# Changing a minibinder's side chains against HypC

A surface that mixes greasy side chains with charged ones sets a binder two chemical tasks: cover the hydrocarbon, and leave no polar group buried without a partner. This site on the bacterial hydrogenase assembly protein HypC poses both, with leucine, valine and phenylalanine lying near aspartate and glutamate across its strands and loops. All structures and binding outcomes here are computed predictions, not laboratory measurements.

The HypC target: MCLAIPGQIQRIEDGDLRTGTVSFAGVTKEVCLALVPEASVGDYVIVHVGFAISQVNEQAAKESLSMIAQLSLDQTNESPRP

The starting design, a helical minibinder of 81 residues: SQYAYLREKAEEYRNDRAAFEDFIDFIGRKLGAENSPLFKRFKRRFIEFREKFVAGASEAELRREARVVARLMRDVVRAAQ

Predicted starting complex, target first:
């Protein structure tokens, strides 16, 4: 299952290439932000292959992160299944 | 930062040159730029950056090369929009 994990922008640097430090459930990565010039610190983005390709609102991001966390738990716990 | 971004990608693919090239080619396809001369120049310089990083080049040299790669990537993105 290929799920896009949303990340929260923690820092932005405007050099020749717009980049940012983005947190994915506490793990930070450097991400190219050139395709989301309107994004700000605190915003959530969908990242693919090192590029932020879209923004998502905070509630949608939290729901996606919650769903991803639940899938991880389900994979390590074979029961219960409704 | 742009240097941190490029260095992190070079480290991620330190042991797999082919996967690094595939990553770069995916960028070209995502932007619709894979056949552009500008993209090809960007790809060449990004591969060279990785090679220097793996070979243990100095931070000063890597930062200078990273500026070139970042400018090319910026230009590829701008041309694709």
């Amino acid at each position: 299952m290929c799920l896009a994990i949303p990340g929260q922008i923690q820092r932005i640097e405007d050099g020749d290439l717009r980049t940012g430090t983005v947190s994915f459930a506490g793990v930070t990565k450097e991400v190219c932000l050139a395709l989301v010039p309107e994004a700000s610190v605190g915003d959530y983005v969908i990242v693919h292959v090192g590029f932020a390709i879209s923004q998502v609102n905070e509630q949608a991001a939290k729901e996606s992160l919650s769903m991803i966390a639940q899938l991880s738990l389900d994979q390590t716990n074979e029961s219960p299944r409704p | 930062s742009q240097y941190a971004y490029l260095r992190e990608k070079a480290e991620e693919y330190r042991n797999d040159r082919a996967a690094f090239e595939d990553f770069i080619d995916f960028i070209g396809r995502k932007l619709g730029a894979e056949n552009s001369p500008l993209f090809k120049r960007f790809k060449r310089r990004f591969i060279e950056f990785r090679e220097k990083f793996v070979a243990g080049a100095s931070e000063a040299e890597l930062r200078r090369e990273a500026r070139v790669v970042a400018r090319l990537m910026r230009d590829v993105v701008r041309a694709a929009q």

Each mutant is made from, and compared with, the best binder so far, called the parent sequence. Changes are always in the binder.

## Glu8 to Ser

Glu8, in helix 1, rests against the target's Glu30 and hydrogen-bonds to its backbone. For the Ser mutant, predicted affinity stays about level with the parent sequence, which is kept. Serine makes no lasting contact, suggesting that the glutamate's interactions add little overall.

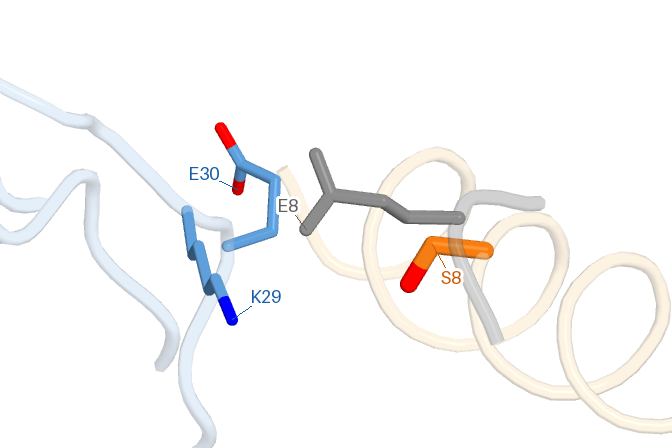
Glu8 to Ser near the target's Lys29 and Glu30, with the old side chain gray, the new one orange and target residues blue. Here and below, any dashes link polar atoms that lie close in one sampled model; the description keeps to bonds found in a majority of the models.

## Tyr5 to His and Phe23 to Trp

Tyr5 lies across the target's Leu17, Thr19, Glu30, Val31, Cys32 and Gly50, hydrogen-bonding to the Gly50 backbone. Phe23, in helix 2, meets the target's Val49. Set against the parent sequence, this mutant is predicted to be a weaker binder. Its placement is uncertain, and neither change can be singled out.

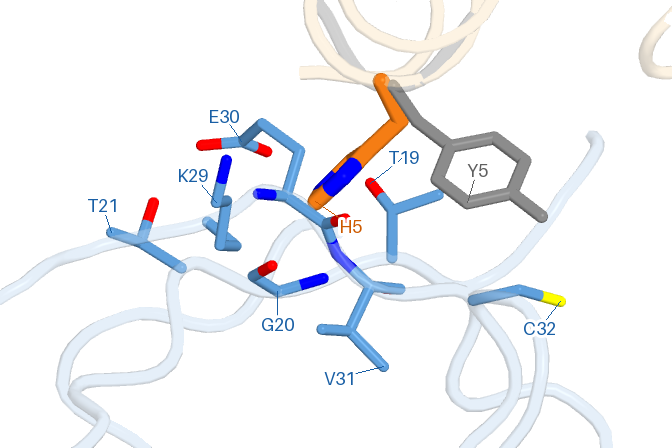
Tyr5 to His, laid onto the earlier design's pose, near the target's Thr19, Glu30, Val31 and Cys32.

## Ile27 to Met and Ala70 to Arg

Ile27 presses on the target's Phe51, while Ala70, in helix 4, just grazes the target's Asp16 and Leu17. Modeling suggests that these changes greatly loosen binding. No reliable pose emerges, so crowding by the much larger arginine is only one possible cause.

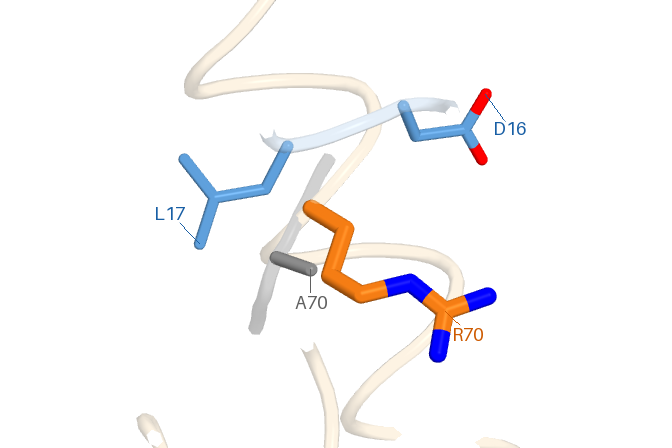
Ala70 to Arg beside the target's Asp16 and Leu17.

## Gln2 to Tyr

Gln2 hydrogen-bonds to the target's Asp16 side chain and the backbone of Asp16 and Leu17, and its own backbone bonds to the target's Thr19. The prediction places the Tyr mutant below the parent sequence. Losing the amide's hydrogen bonds may be costly in this setting, but the pose is too uncertain to tell.

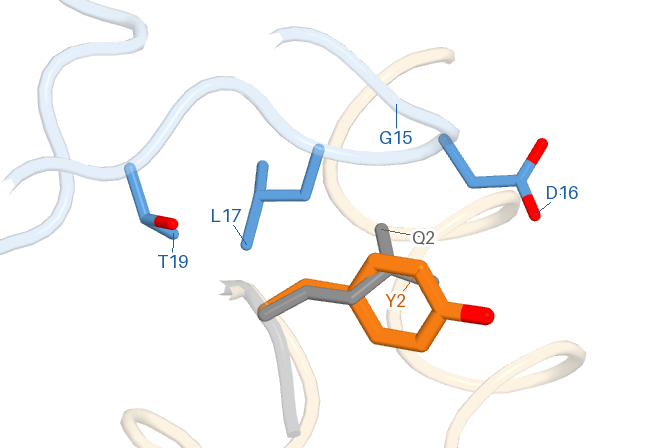
Gln2 to Tyr near the target's Gly15, Asp16, Leu17 and Thr19.

## Ser1 to Arg

Ser1, at the binder's amino terminus, hydrogen-bonds through its backbone to the target's Thr19 and Glu30. When Arg is introduced, the modeled complex is far weaker. It has no dependable geometry. A positive charge might seem suited to these acidic surroundings, but the long side chain may keep the terminus from settling.

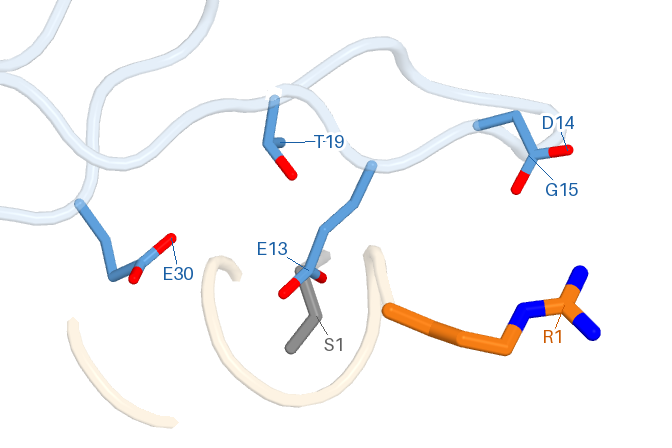
Ser1 to Arg near the target's Glu13, Asp14, Thr19 and Glu30.

## Arg74 to Phe and Gln81 to Asn

Arg74, in helix 4, forms a salt bridge with the target's Asp16, and the terminal Gln81 brushes the target's Ala34 and Leu35. With both changes, the binder is predicted to rank far below the parent sequence. The pose is unresolved, but phenylalanine cannot form a salt bridge, a plausible part of the loss.

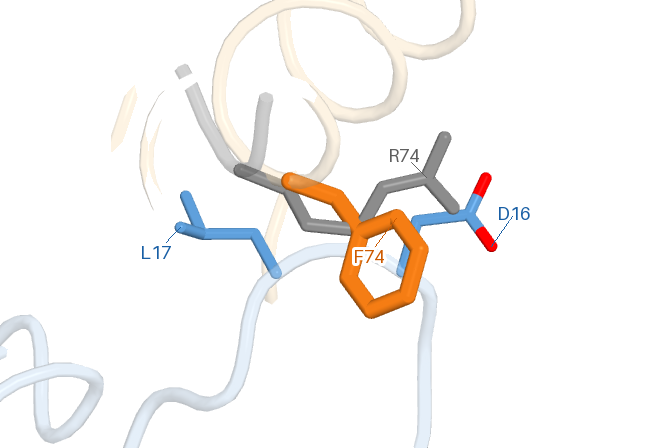
Arg74 to Phe beside the target's Asp16 and Leu17.

## Lys9 to Ala

Lys9, in helix 1, makes only glancing contact with the target's Gly50. For the Ala mutant, predicted affinity rises, and it becomes the parent sequence.

Ala9 lightly touches the target's Val49 and Phe51, and its neighbors adjust. Tyr5 reaches the target's Phe51, while Glu8 meets the target's Val49 and forms a salt bridge with its Lys29. Ser1, Gln2 and Ala4 give up some contacts. Removing a long, charged side chain probably lets the helix settle against this hydrophobic patch.

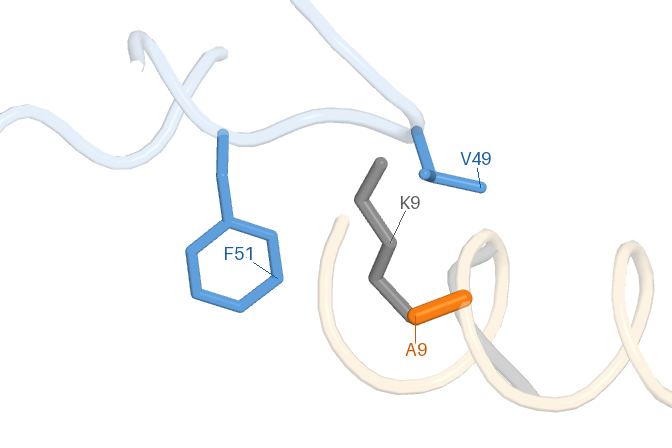
Lys9 to Ala near the target's Val49 and Phe51, with the old binder laid onto the new pose.

## Gln2 to Asn

Gln2 now only skims the target's Asp16 and Leu17. The Asn mutant is computed to be a roughly equivalent binder and is not kept. The shorter amide grazes the target's Leu17 and Thr19, apparently trading one marginal contact for another.

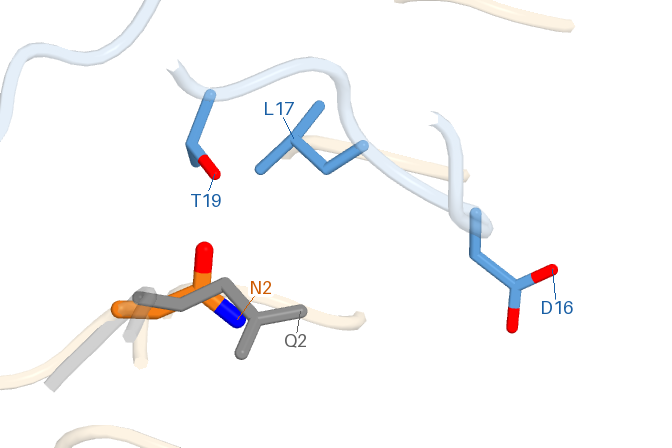
Gln2 to Asn near the target's Asp16, Leu17 and Thr19.

## Tyr13 to Pro

Tyr13 hydrogen-bonds to the target's His48 and leans on its Val49. The modeled complex suggests that Pro leaves binding about the same, so the parent sequence stands. Proline holds no steady contact, but gains elsewhere may compensate: Tyr3 and Arg71 engage the target's Asp16, and Glu8 meets the target's Gly50.

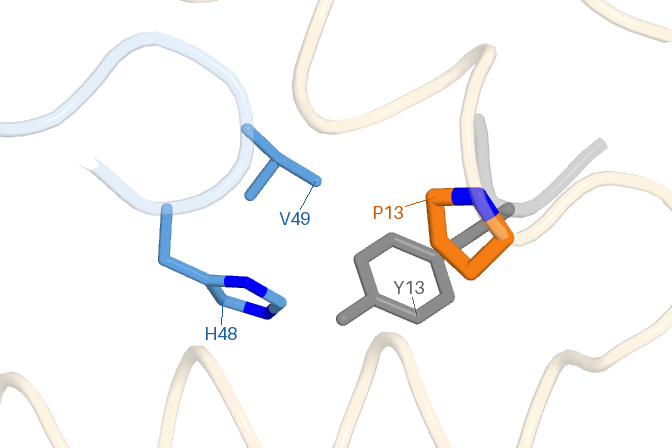
Tyr13 to Pro beside the target's His48 and Val49.

## Phe23 to Ile and Phe26 to Trp

In helix 2, Phe23 now covers the target's His48, Val49 and Phe51, and Phe26 touches the target's Ile53. The prediction puts this mutant far below the parent sequence. Trp26 keeps its partner, but Ile23 misses the target's Phe51, and Tyr5 and Glu8 shed contacts. The lost contact between aromatic rings may matter, though so may tryptophan's bulk.

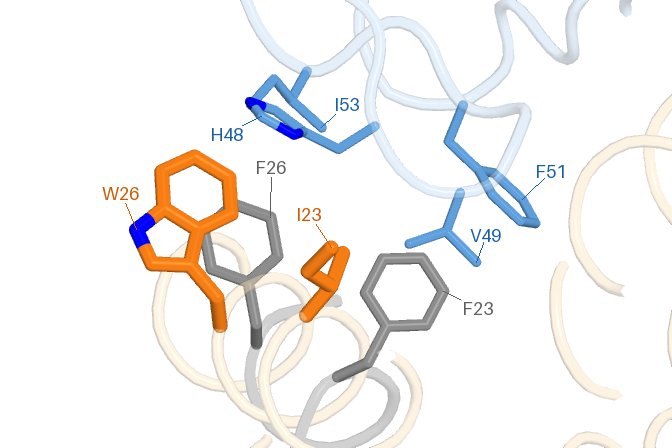
Phe23 to Ile and Phe26 to Trp with the target's His48, Val49, Phe51 and Ile53.

## Tyr5 to Ile and Glu8 to Pro

Tyr5 spans the target's Leu17, Thr19, Val31, Cys32, Gly50 and Phe51, with a hydrogen bond to Thr19. Glu8 pairs with the target's Lys29 and touches its Val49. When both changes are introduced, the modeled complex is tighter, and both carry forward.

Ile5 sits on the target's Thr19, Glu30 and Cys32, Pro8 rests on the target's Val49, and Leu6 now reaches the target's Phe51. Compact nonpolar packing may outweigh the lost polar bonds, although the two changes' contributions cannot be separated.

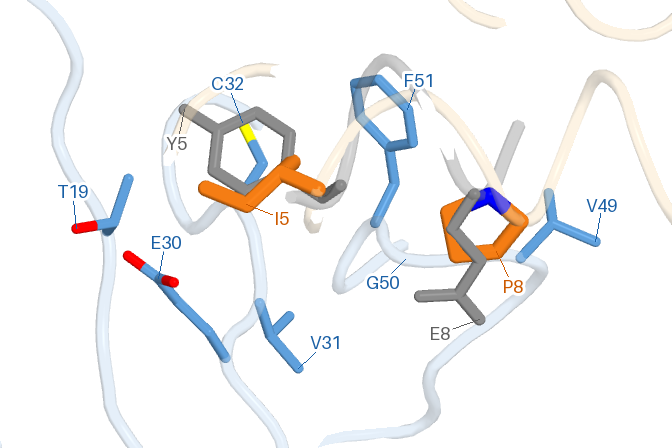
Tyr5 to Ile and Glu8 to Pro near the target's Thr19, Glu30, Cys32, Val49 and Phe51.

## Tyr13 to Phe and Lys30 to Arg

Tyr13 hydrogen-bonds to the target's His48. The binder's Lys30 lies on the target's Leu35 and bonds to the backbone of its Ile53. With these changes, the binder likely ranks alongside the parent sequence in predicted affinity, and neither is adopted. Phe13 touches the target's Val49 instead, and Arg30 bonds to the target's backbone at Leu35 and Ile53, perhaps an even exchange.

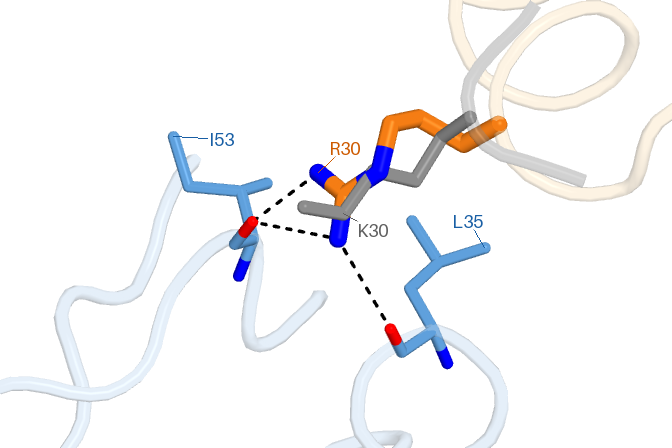
Lys30 to Arg beside the target's Leu35 and Ile53.

## Ala9 to Ile

Ala9 now nestles against the target's Val49. For the Ile mutant, predicted affinity falls sharply. Isoleucine also reaches the target's Phe51, but Leu6 loses that contact, while Ser1 and Ile5 lose the target's Glu30 and Cys32, respectively. The branched side chain seems to wedge helix 1 out of place.

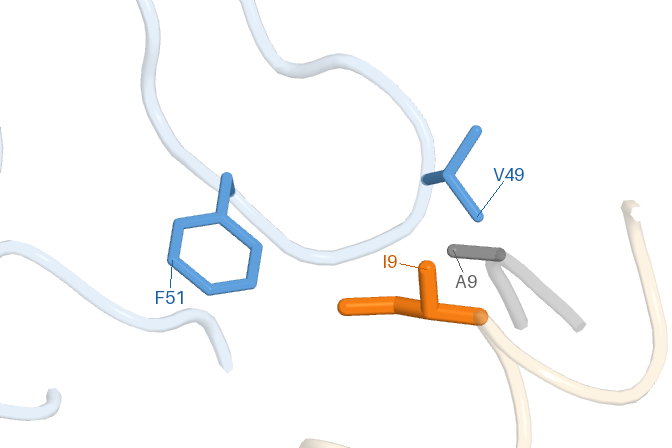
Ala9 to Ile beside the target's Val49 and Phe51.

## Leu31 to Arg and Arg74 to His

The binder's Leu31 rests on the target's Leu35, and Arg74 pairs with the target's Asp16. This mutant is a weaker predicted binder than the parent sequence. Arg31 touches the target's Leu35 and Pro37, while His74 stays against the aspartate without a salt bridge. Either that loss or the new charge on a greasy patch could be responsible.

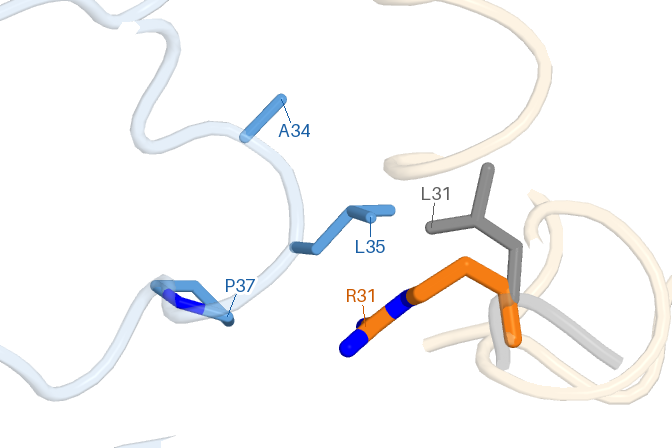
Leu31 to Arg near the target's Ala34, Leu35 and Pro37.

## Ser1 to Glu and Leu31 to Phe

Ser1 bonds through its backbone to the target's Glu30, and Leu31 meets the target's Leu35. The modeled complex suggests that this pair of changes loosens binding. Glu1 lets go, possibly repelled by nearby acids. Phe31 keeps its partner but may disturb nearby packing, since Ile27 loses the target's Phe51 and Met73 loses the target's Cys32.

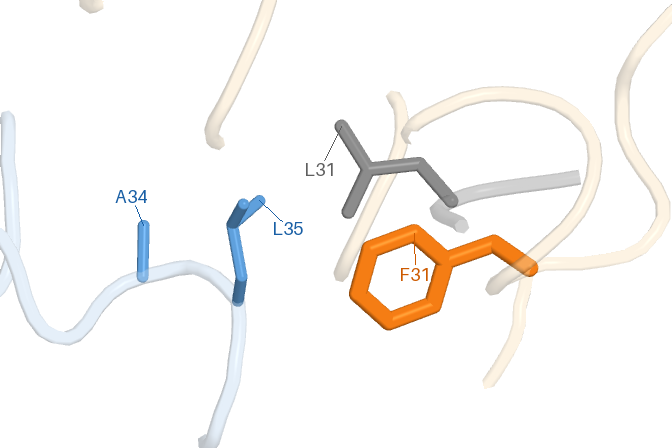
Leu31 to Phe beside the target's Ala34 and Leu35.

## Gln2 to Tyr and Val76 to Ala

In the current parent sequence, neither Gln2 nor Val76, in helix 4, touches HypC consistently. The prediction places this mutant above the parent sequence, and both changes are kept.

Tyr2 lies on the target's Thr19 and hydrogen-bonds to the backbone of its Asp16, while Ala76 makes no lasting contact. The same tyrosine fared worse earlier, when it replaced a well-connected glutamine. Here there may be less to lose, though Ala76 could also help indirectly.

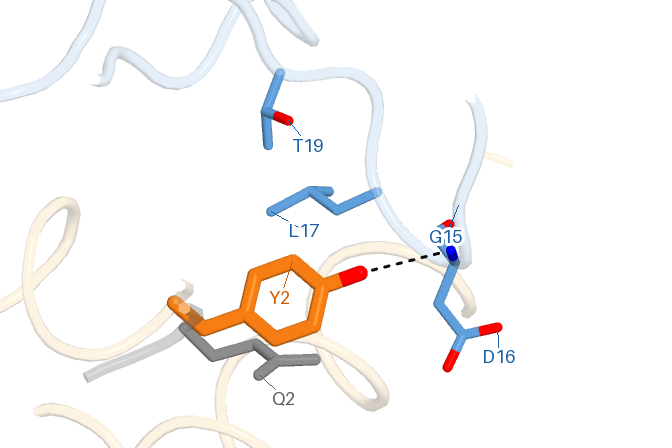
Gln2 to Tyr with the target's Gly15, Asp16, Leu17 and Thr19.

## Ser1 to Met and Arg74 to Pro

Ser1 still bonds to the target's Glu30, and Arg74 to the target's Asp16. When both are replaced, the computed complex is far weaker. Neither new residue holds on to HypC. Losing both polar anchors is a likely cause, and proline may also distort helix 4.

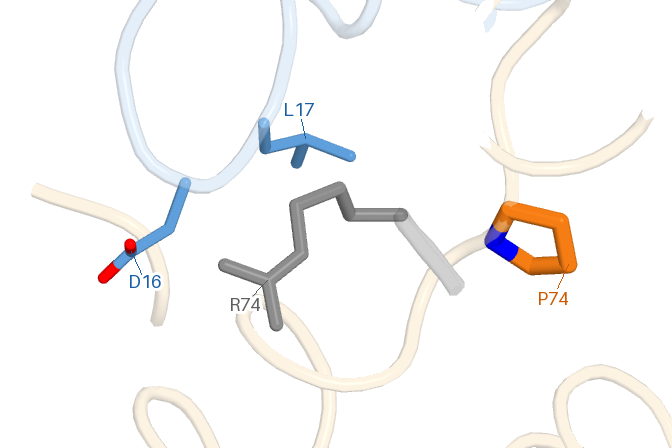
Arg74 to Pro near the target's Asp16 and Leu17.

## Ile5 to Thr and Leu31 to Asp

Ile5 covers the target's Thr19, Glu30, Val31 and Cys32, and the binder's Leu31 covers the target's Leu35. With these changes, the binder is expected to rank far below the parent sequence. The pose shifts, both positions disengage, and Lys30 comes off the target's Leu35. Polar side chains, costly to strip of water, probably suit these packing sites poorly.

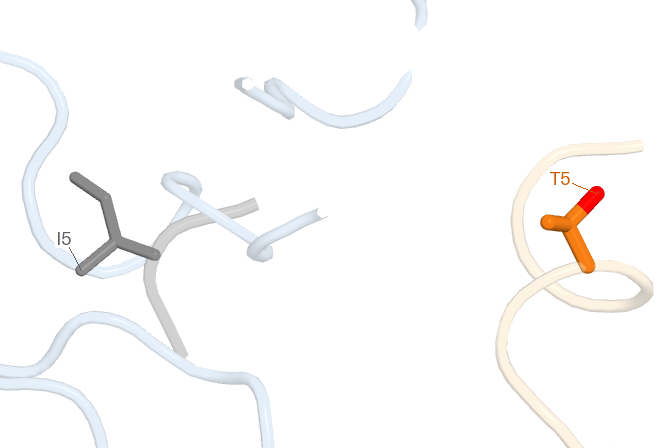
Ile5 to Thr, with the old binder laid onto the new pose and no target residue near enough to draw.

## Ala10 to Met

Ala10, in helix 1, has no regular contact with HypC. For the Met mutant, predicted affinity stays about level, and the parent sequence is retained. Methionine finds no partner either, suggesting that this position lies outside the interface.

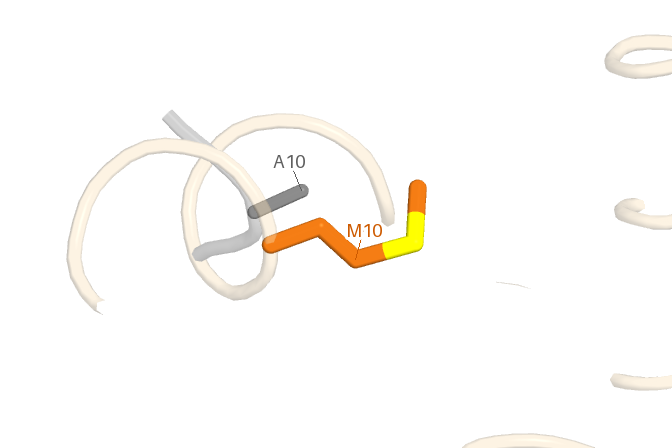
Ala10 to Met, with no target residue near enough to draw.

## What HypC asks of a binder

The best design combines Lys9 to Ala, Tyr5 to Ile, Glu8 to Pro, Gln2 to Tyr and Val76 to Ala. Its predicted binding is far better than the starting design's, and its interface is modeled with confidence.

Its sequence: SYYAILRPAAEEYRNDRAAFEDFIDFIGRKLGAENSPLFKRFKRRFIEFREKFVAGASEAELRREARVVARLMRDAVRAAQ

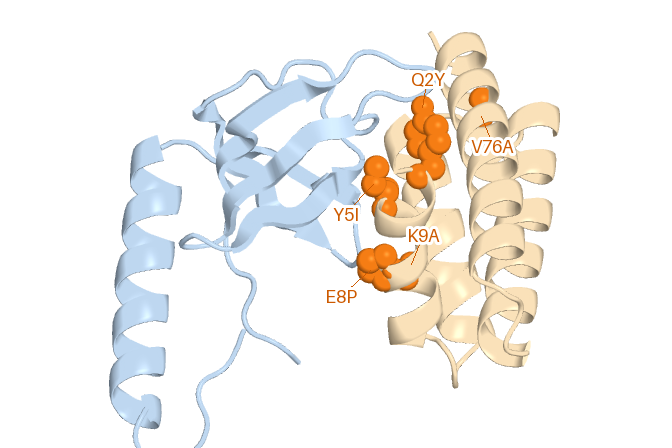
The whole final complex, with the target pale blue, the binder pale orange and side chains that differ from the start as orange spheres.

The predictions favor a closely fitted hydrophobic center. The binder's Leu6, Phe23, Ile27, Phe46 and Met73 surround the target's Phe51, while Pro8 and Ala9 lie against the target's Val49. Position 9 gives the cleanest lesson, with small alanine favored over both lysine and isoleucine. To either side, aliphatic residues appear to suit: Ile5 on the target's strands and Leu31 on the target's Leu35.

At the rim, the predictions favor polar anchors: a small Ser1 whose backbone bonds to the target's Glu30, and a positive Arg74 for the target's Asp16. Tyr2 also bonds to that aspartate's backbone, though its value depends on the surrounding sequence. Positions 10 and 13 look tolerant, and position 30 appears to accept lysine or arginine.

The models disfavor bulk at positions 1 and 9. They also disfavor mutants that remove Arg74, alter Phe23 or Ile27, or put charge or an aromatic ring at position 31, although that evidence comes entirely from paired changes.